Designing a minibinder against a UPF0058 family protein

The surface covered by the binder is mostly helical, a stretch of nonpolar side chains bordered by charged and polar ones, with the target's N-terminus at one end. The target is a UPF0058 family protein from Halapricum hydrolyticum, possibly a single domain of it. All structures and binding outcomes here are computed, not measured.

Target: MKHQELLHIHALLFKVSAYIKREDTSHADIFARYESQPTRPHHVHRGKDAHRTAITHLLCGCSRAIRAFHQHTQTASPGTTPS

Starting binder: NFLEEFFEGLKELLEAAEDEEDDEADEAMSKALKKILKKFKKHMKEFKERFEKAAKSRGLSPPTRILYKIIEIMLESIDAFEESFRDILEEPSD

Here is the predicted structure of the unmutated complex.
């Protein structure tokens, strides 16, 4: 993948993660691994590997948040214990 | 769920690109990325139309509204992205 493409994907996912954190603070720690590493979208001089690592952490967090939001939309019976 | 499919598709692409010191593989990954973005953009537009109809008729639950906003953010970012790639120009701008 090209370096410029990684920068754009990183910026996209960063914006998504910022929105998720703002809207639902109960998911604050799902991005902890992203926040523990130094690479951010504006660090255009950092290499492809650094940006790939950061993006992977964002993808993991975003996927967990999306899955949680879908589970909330499917829980129609509050008296049912999920297995 | 097209959002989970999108994130999983990107994850698989990044894993395949870990050892992408080959220019031919690098170009193939760029083409795969463009296909993923195009497919996702199509699905996002379809979802937005259904979402807007549902909003008019019954309103939206908080989780659904969050999902809609995420899609909006991604669509705006992808549109800016595609404009950068319109000329199929990969200028190294480091």
């Amino acid at each position: 993948m090209k370096h410029q493409e990684l920068l754009h994907i990183h910026a996209l996912l960063f914006k998504v993660s910022a929105y998720i954190k703002r809207e639902d603070t109960s998911h604050a720690d799902i991005f902890a691994r992203y926040e523990s590493q130094p690479t951010r979208p504006h660090h255009v001089h950092r290499g492809k590997d650094a940006h790939r690592t950061a993006i992977t952490h964002l993808l993991c967090g975003c996927s967990r948040a999306i899955r949680a939001f879908h589970q909330h939309t499917q829980t129609a019976s509050p008296g049912t214990t999920p297995s | 769920n097209f959002l989970e499919e999108f994130f999983e598709g990107l994850k698989e692409l990044l894993e395949a690109a870990e050892d992408e010191e080959d220019d031919e593989a690098d170009e193939a990954m760029s083409k795969a990325l463009k296909k993923i973005l195009k497919k996702f953009k199509k699905h996002m537009k379809e979802f937005k139309e259904r979402f807007e109809k549902a909003a008019k008729s019954r309103g939206l639950s908080p989780p659904t509204r969050i999902l809609y906003k995420i899609i909006e953010i991604m669509l705006e970012s992808i549109d800016a992205f595609e404009e950068s790639f319109r000329d199929i120009l990969e200028e190294p701008s480091d």

The binder has 94 residues and meets the target with three helices. Each round mutates the best design so far and is compared with it. Mutations always refer to the binder, and since they come in groups, explanations for individual ones are inferences.

Round 1 tries F7L, L10W, D26R and F81Y. F7 lies against target L13, L59, C62, S63 and I66, and L10 against target I9 and L59. D26 pairs with target K48, and F81 touches target E5, H8 and I9. The variant is predicted to bind worse and is dropped. The smaller L7 no longer reaches target L13, Y81 leaves target I9, and R26 gains a salt bridge to target E5 but sits near the positive K2. Lost packing and repulsion may both contribute.

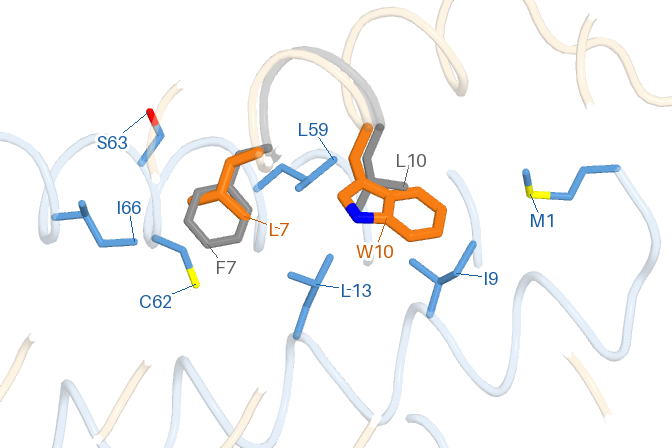
F7L and L10W near target I9, L13 and L59, with old side chains gray, new ones orange and target residues blue. Dashes in these pictures mark polar contacts in a single prediction; only those that persist from model to model count as bonds in the text.

Round 2 returns to L10 and F81 with L10I and F81M, and adds A17S at a helix 1 residue that grazes target M1 and R52. This design is predicted to bind better and becomes the best so far. S17 hydrogen-bonds to target R52, I10 keeps target L59, and M81 lies along target H8, I9 and L12. The added hydroxyl and a flexible methionine that follows the helix surface are plausible contributors.

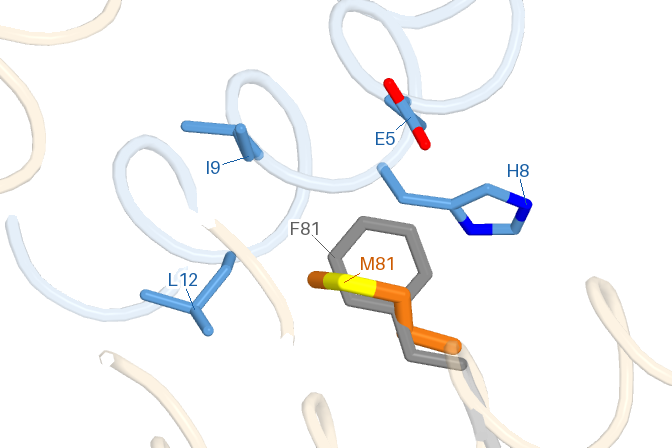
F81M beside target E5, H8, I9 and L12.

Round 3 combines N1Y, L33F and L67V. N1 hydrogen-bonds to target H70, L33 in helix 2 rests on target E5 and I9, and L67 in helix 3 covers target I66, F69 and H70. Predicted binding is far worse. Y1 loses the hydrogen bond, and the shorter V67 retains only target F69. F33 adds target M1, but its ring may be too bulky here.

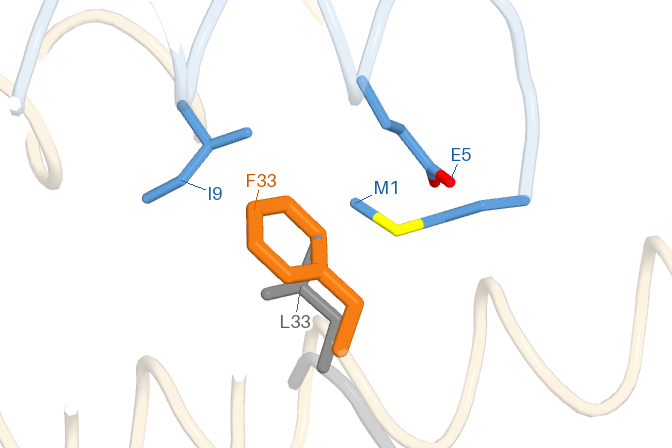
L33F with target M1, E5 and I9.

Round 4 makes L33G, together with I78L at a contact with target L12 and L89A at a faint one with target K2. The result is predicted to bind worse. L78 keeps its partner, while G33 and A89 make no steady contact. Glycine removes the cover over target I9 and may also weaken helix 2.

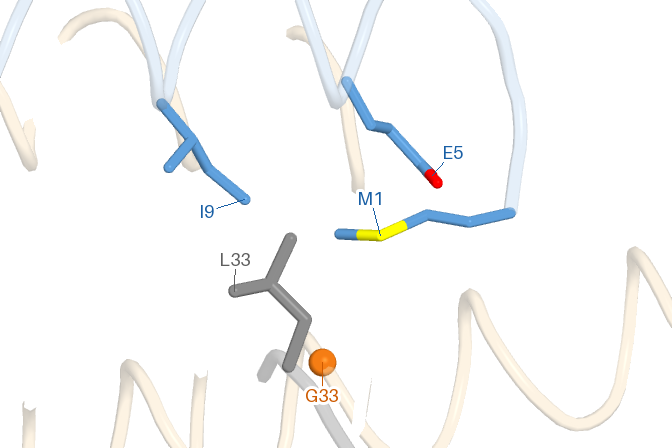
L33G near target M1, E5 and I9.

Round 5 introduces S30Y, I73Q and M74Y. S30 hydrogen-bonds to target E5, while in helix 3 I73 leans on target K15 and Y19, and M74 on target L12 and V16. The variant is predicted to bind far worse. It cannot be placed reliably on the target, so its contacts are unknown. The tyrosines may crowd the interface, and glutamine makes a nonpolar contact polar.

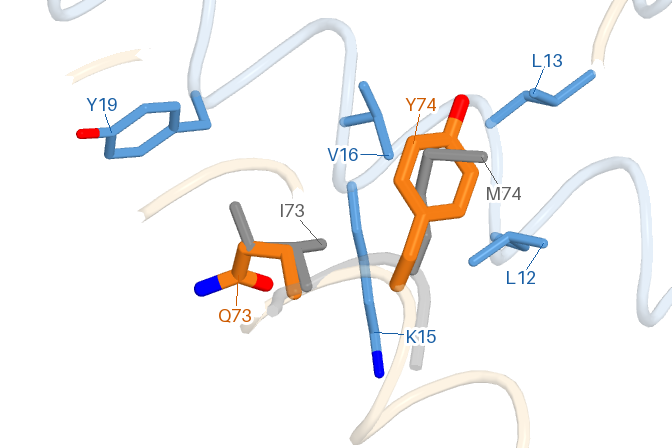
M74Y and I73Q with target L12, K15, V16 and Y19.

Round 6 tests N1E, I10D, L13R and I70F. Binder N1, I10 and L13 touch target H70, L59 and M1 respectively, and I70 sits among target V16, Y19, I20, I66 and F69. Binding is predicted to be far worse, again without a trustworthy model of the complex. Burying charges at 10 and 13 would be costly, and F70 may not fit.

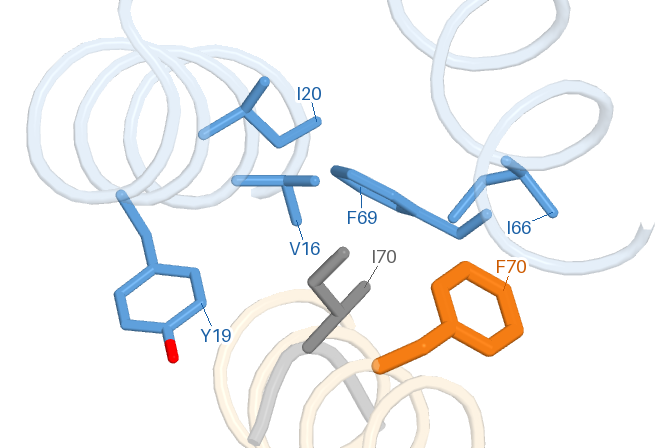
I70F laid onto the earlier design's pose, among target V16, Y19, I20, I66 and F69.

Round 7, still building on round 2, makes S30T, P62R, S77E and S84A. S30 and S84 hydrogen-bond to target E5 and H8 respectively, S77 touches target L12, and P62 has no steady partner. The design is predicted to bind better, and these mutations are carried forward. T30 preserves its hydrogen bond, though A84 cannot. R62 forms a salt bridge with target E23, and E77 with target K15. These complementary charges may help, although the credit cannot be divided.

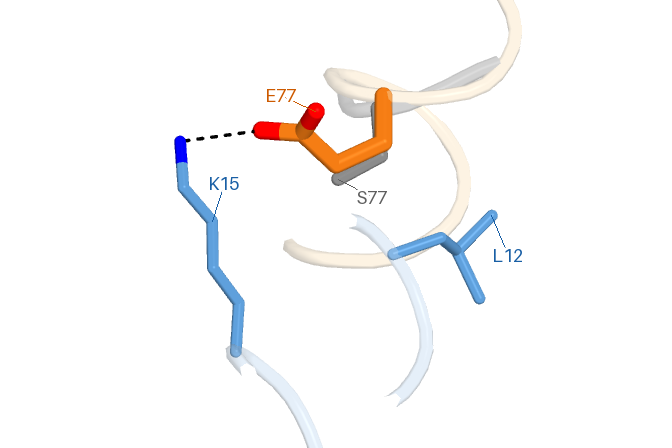
S77E beside target L12 and K15.

Round 8 brings N1S, E4L and D26L. At this point N1 only brushes target I66 and H70, E4 has a salt bridge to target R67, and D26 hydrogen-bonds to the backbone of target M1. Predicted binding is better, making this the best design so far. S1 hydrogen-bonds to target H70, L4 spreads over target S63, I66 and R67, and L26 lies on target M1 and K2. Leucine can cover the carbon stems of lysine and arginine, and that packing may outweigh the polar bonds given up.

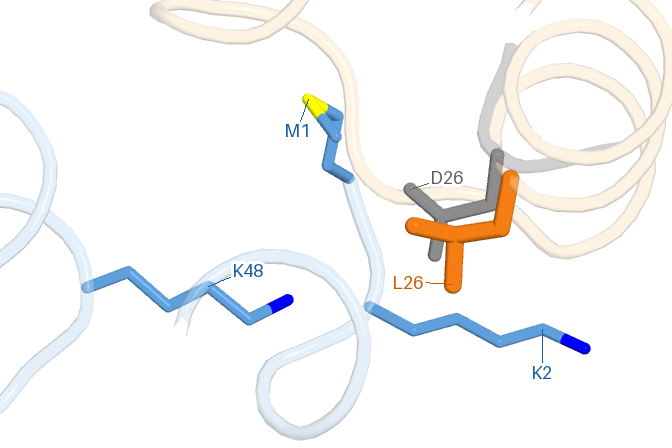
D26L near target M1, K2 and K48.

Round 9 tries F7Y, L33I, R62A and L67M. F7 occupies the patch around target L13 and L59, L33 meets target E5 and I9, R62 pairs with target E23, and L67 touches target F69. The variant is predicted to bind worse. M67 extends its reach, but Y7 loses target S63, I33 loses target I9, and A62 has no partner. A hydroxyl at 7 and a branch near the backbone at 33 may both fit poorly.

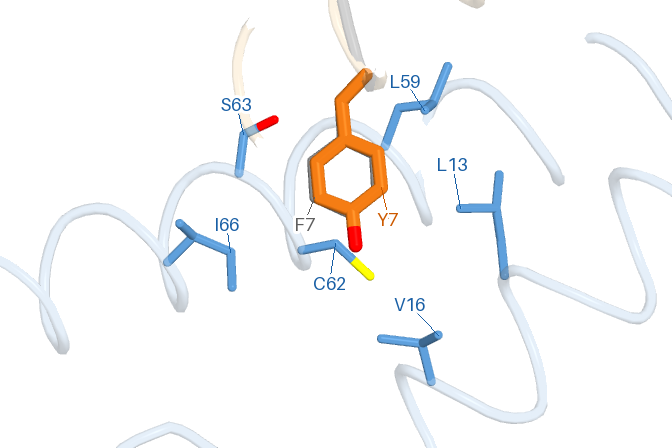
F7Y with target L13, L59, C62 and S63.

Round 10 makes I10L, T64E and K69G. I10 contacts target I9 and L59, K69 lies on target Y19, and T64 has no steady contact. Predicted binding is about the same, so the round 8 design stays. L10 keeps the same partners, E64 reaches target T73, and G69 nearly leaves target Y19. Position 10 seems to accept either leucine or isoleucine.

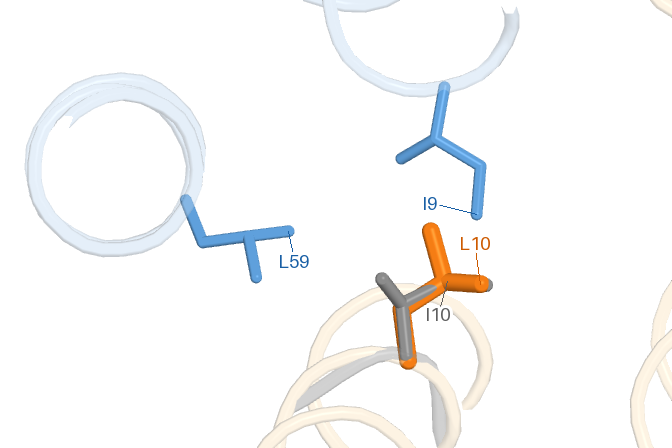
I10L beside target I9 and L59.

Round 11 combines L4K, L26P and T64D. L4 covers target S63, I66 and R67, L26 covers target M1 and K2, and T64 is free. This variant is predicted to bind worse. K4 puts a positive charge near target R67, P26 loses contact, and D64 only skims target H72. Losing both leucine contacts is a likely cause, and proline may disturb helix 2.

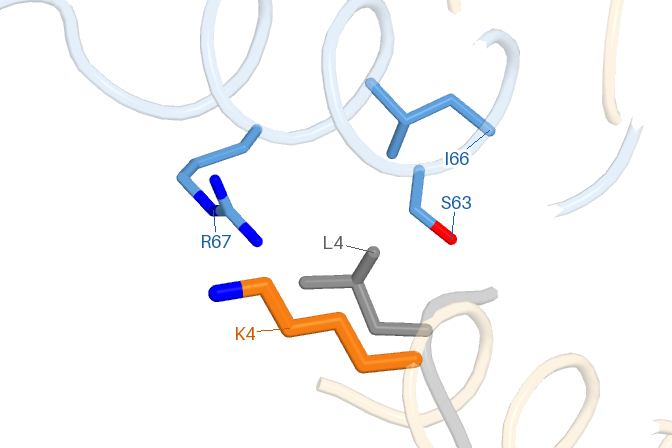
L4K with target S63, I66 and R67.

Round 12 tests E18I, E21S, R62A and I73M. E18 grazes target R52, E21 and R62 form salt bridges with target K48 and E23 respectively, and I73 rests on target K15 and Y19. There is little predicted change, and the variant is set aside. I18 remains peripheral and M73 keeps the packing. Both salt bridges vanish, suggesting that they are dispensable, perhaps because water competes for exposed charges.

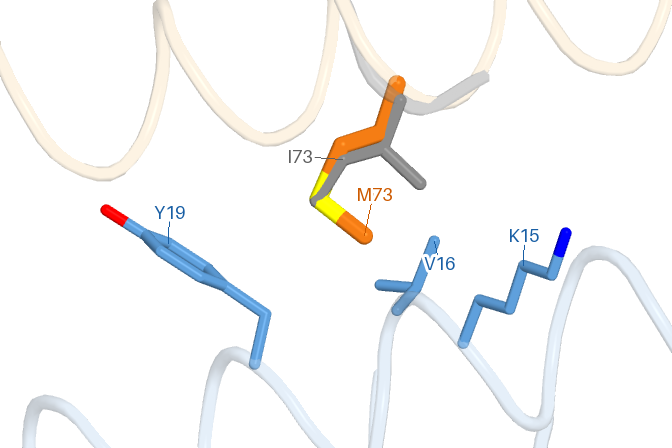
I73M near target K15, V16 and Y19.

Round 13 introduces L26F, I66V, E77R and I88V. L26 touches target M1 and K2, binder I66 touches target Y19, E23 and F69, E77 pairs with target K15, and I88 has no steady partner. The variant is predicted to bind about as well and is not kept. F26 and V66 retain their contacts. R77 loses the salt bridge but still lies on target L12 and K15, so packing may matter more than charge there.

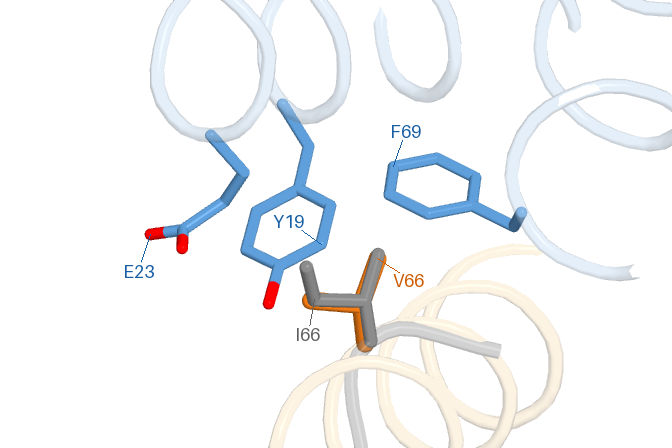
I66V with target Y19, E23 and F69.

Round 14 makes L13S, E21V, L33Y and I73N. Binder L13 contacts target M1, E21 pairs with target K48, L33 sits on target E5 and I9, and I73 on target K15 and Y19. Predicted binding is far worse. S13 still touches target M1, V21 has no partner, and N73 scarcely reaches target Y19. Y33 adds target M1, as F33 did. A ring at 33 and a polar group at 73 are the recurring suspects.

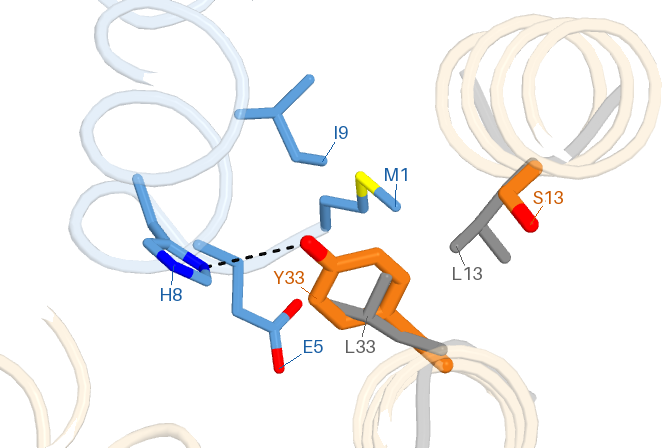
L33Y and L13S near target M1, E5, H8 and I9.

Round 15 tries L3D, S17L, P63Y and I78S. L3 lies on target I66, S17 hydrogen-bonds to target R52, P63 touches target H72, and I78 brushes target L12. The design is predicted to bind far worse. D3 trades its packing for a hydrogen bond to target H70, L17 loses the bonds to target R52, Y63 adds target F69, and S78 stays marginal. The polar replacements at 3 and 78 may cost burial or helix stability.

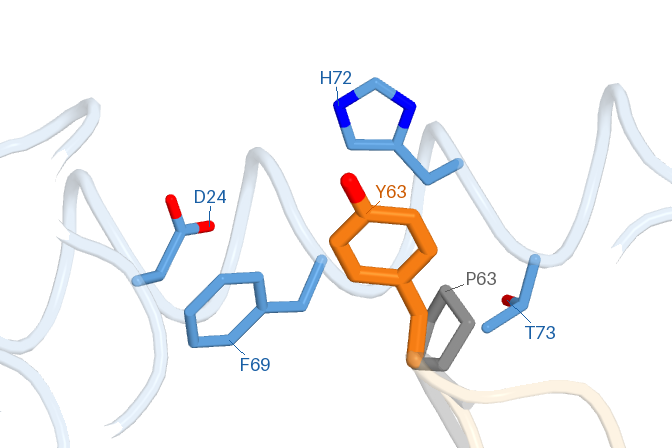
P63Y beside target F69, H72 and T73.

Round 16 combines E18K, M29G and M81L. E18 just reaches target R52, M29 touches target M1, and M81 spans target H8, I9 and L12. Predicted binding is essentially unchanged, and the variant is not adopted. K18 stays peripheral, G29 loses contact, and L81 keeps only target H8. Binder S17 also switches its hydrogen bonding from target R52 to the M1 backbone. The contacts do not explain why these losses cost so little.

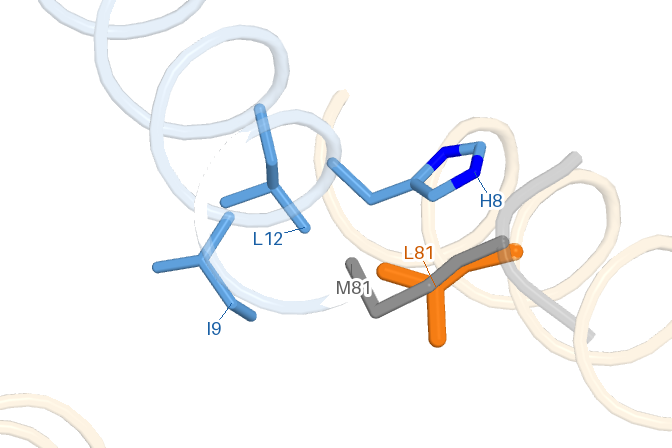
M81L with target H8, I9 and L12.

Round 17 tests K11L, L13F, L26Q and T30S. K11 skims target L59, binder L13 touches target M1, L26 covers target M1 and K2, and T30 hydrogen-bonds to target E5. The variant is predicted to bind worse. L11 gains target T56 and L59, and F13 and S30 keep their partners, but both Q26 and the unchanged M29 lose target M1. Less nonpolar cover on that methionine may be responsible.

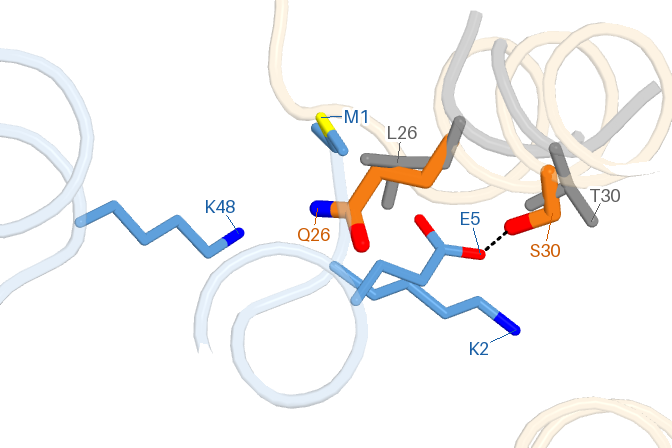
L26Q and T30S near target M1, K2, E5 and K48.

The best design overall comes from round 8 and carries the mutations of rounds 2, 7 and 8. It is predicted to bind far better than the start, with a confidently modelled interface.

Final binder: SFLLEFFEGIKELLEASEDEEDDEALEAMTKALKKILKKFKKHMKEFKERFEKAAKSRGLSRPTRILYKIIEIMLEEIDAMEEAFRDILEEPSD

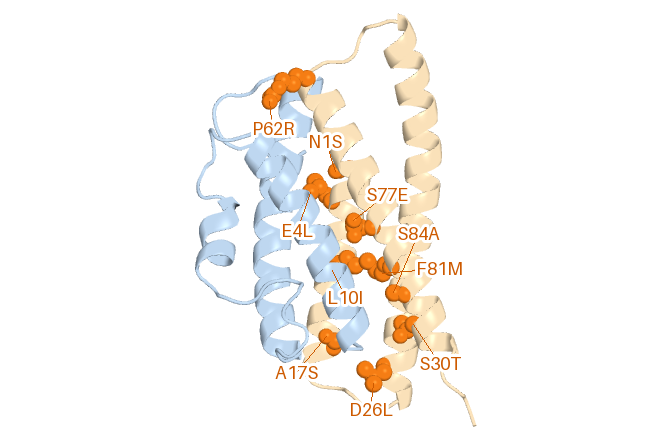
The final complex, with the target pale blue, the binder pale orange and side chains that differ from the start as orange spheres.

For this target, the predictions favor well-fitted nonpolar side chains. In binder helix 1, that means leucines at 3 and 4 near target I66, phenylalanine at 7 against target L13 and L59, isoleucine or leucine at 10, and leucine at 13. Helix 2 favors leucine at 33 over target I9, and leucine or phenylalanine at 26 over target M1 and K2. Helix 3 covers target H8 through I20 with I70, isoleucine or methionine at 73, M74, and methionine or leucine at 81.

Small hydroxyl side chains at binder 1, 17 and 30 suit target H70, R52 and E5 respectively, while the salt bridges from binder 21, 62 and 77 appear optional. With the caution that no mutation was tested alone, the predictions argue against rings or glycine at 33, polar residues at 73, charges at 3, 10 or 13, and positive side chains at 4 or 26, where they face the target's own R67 and K2.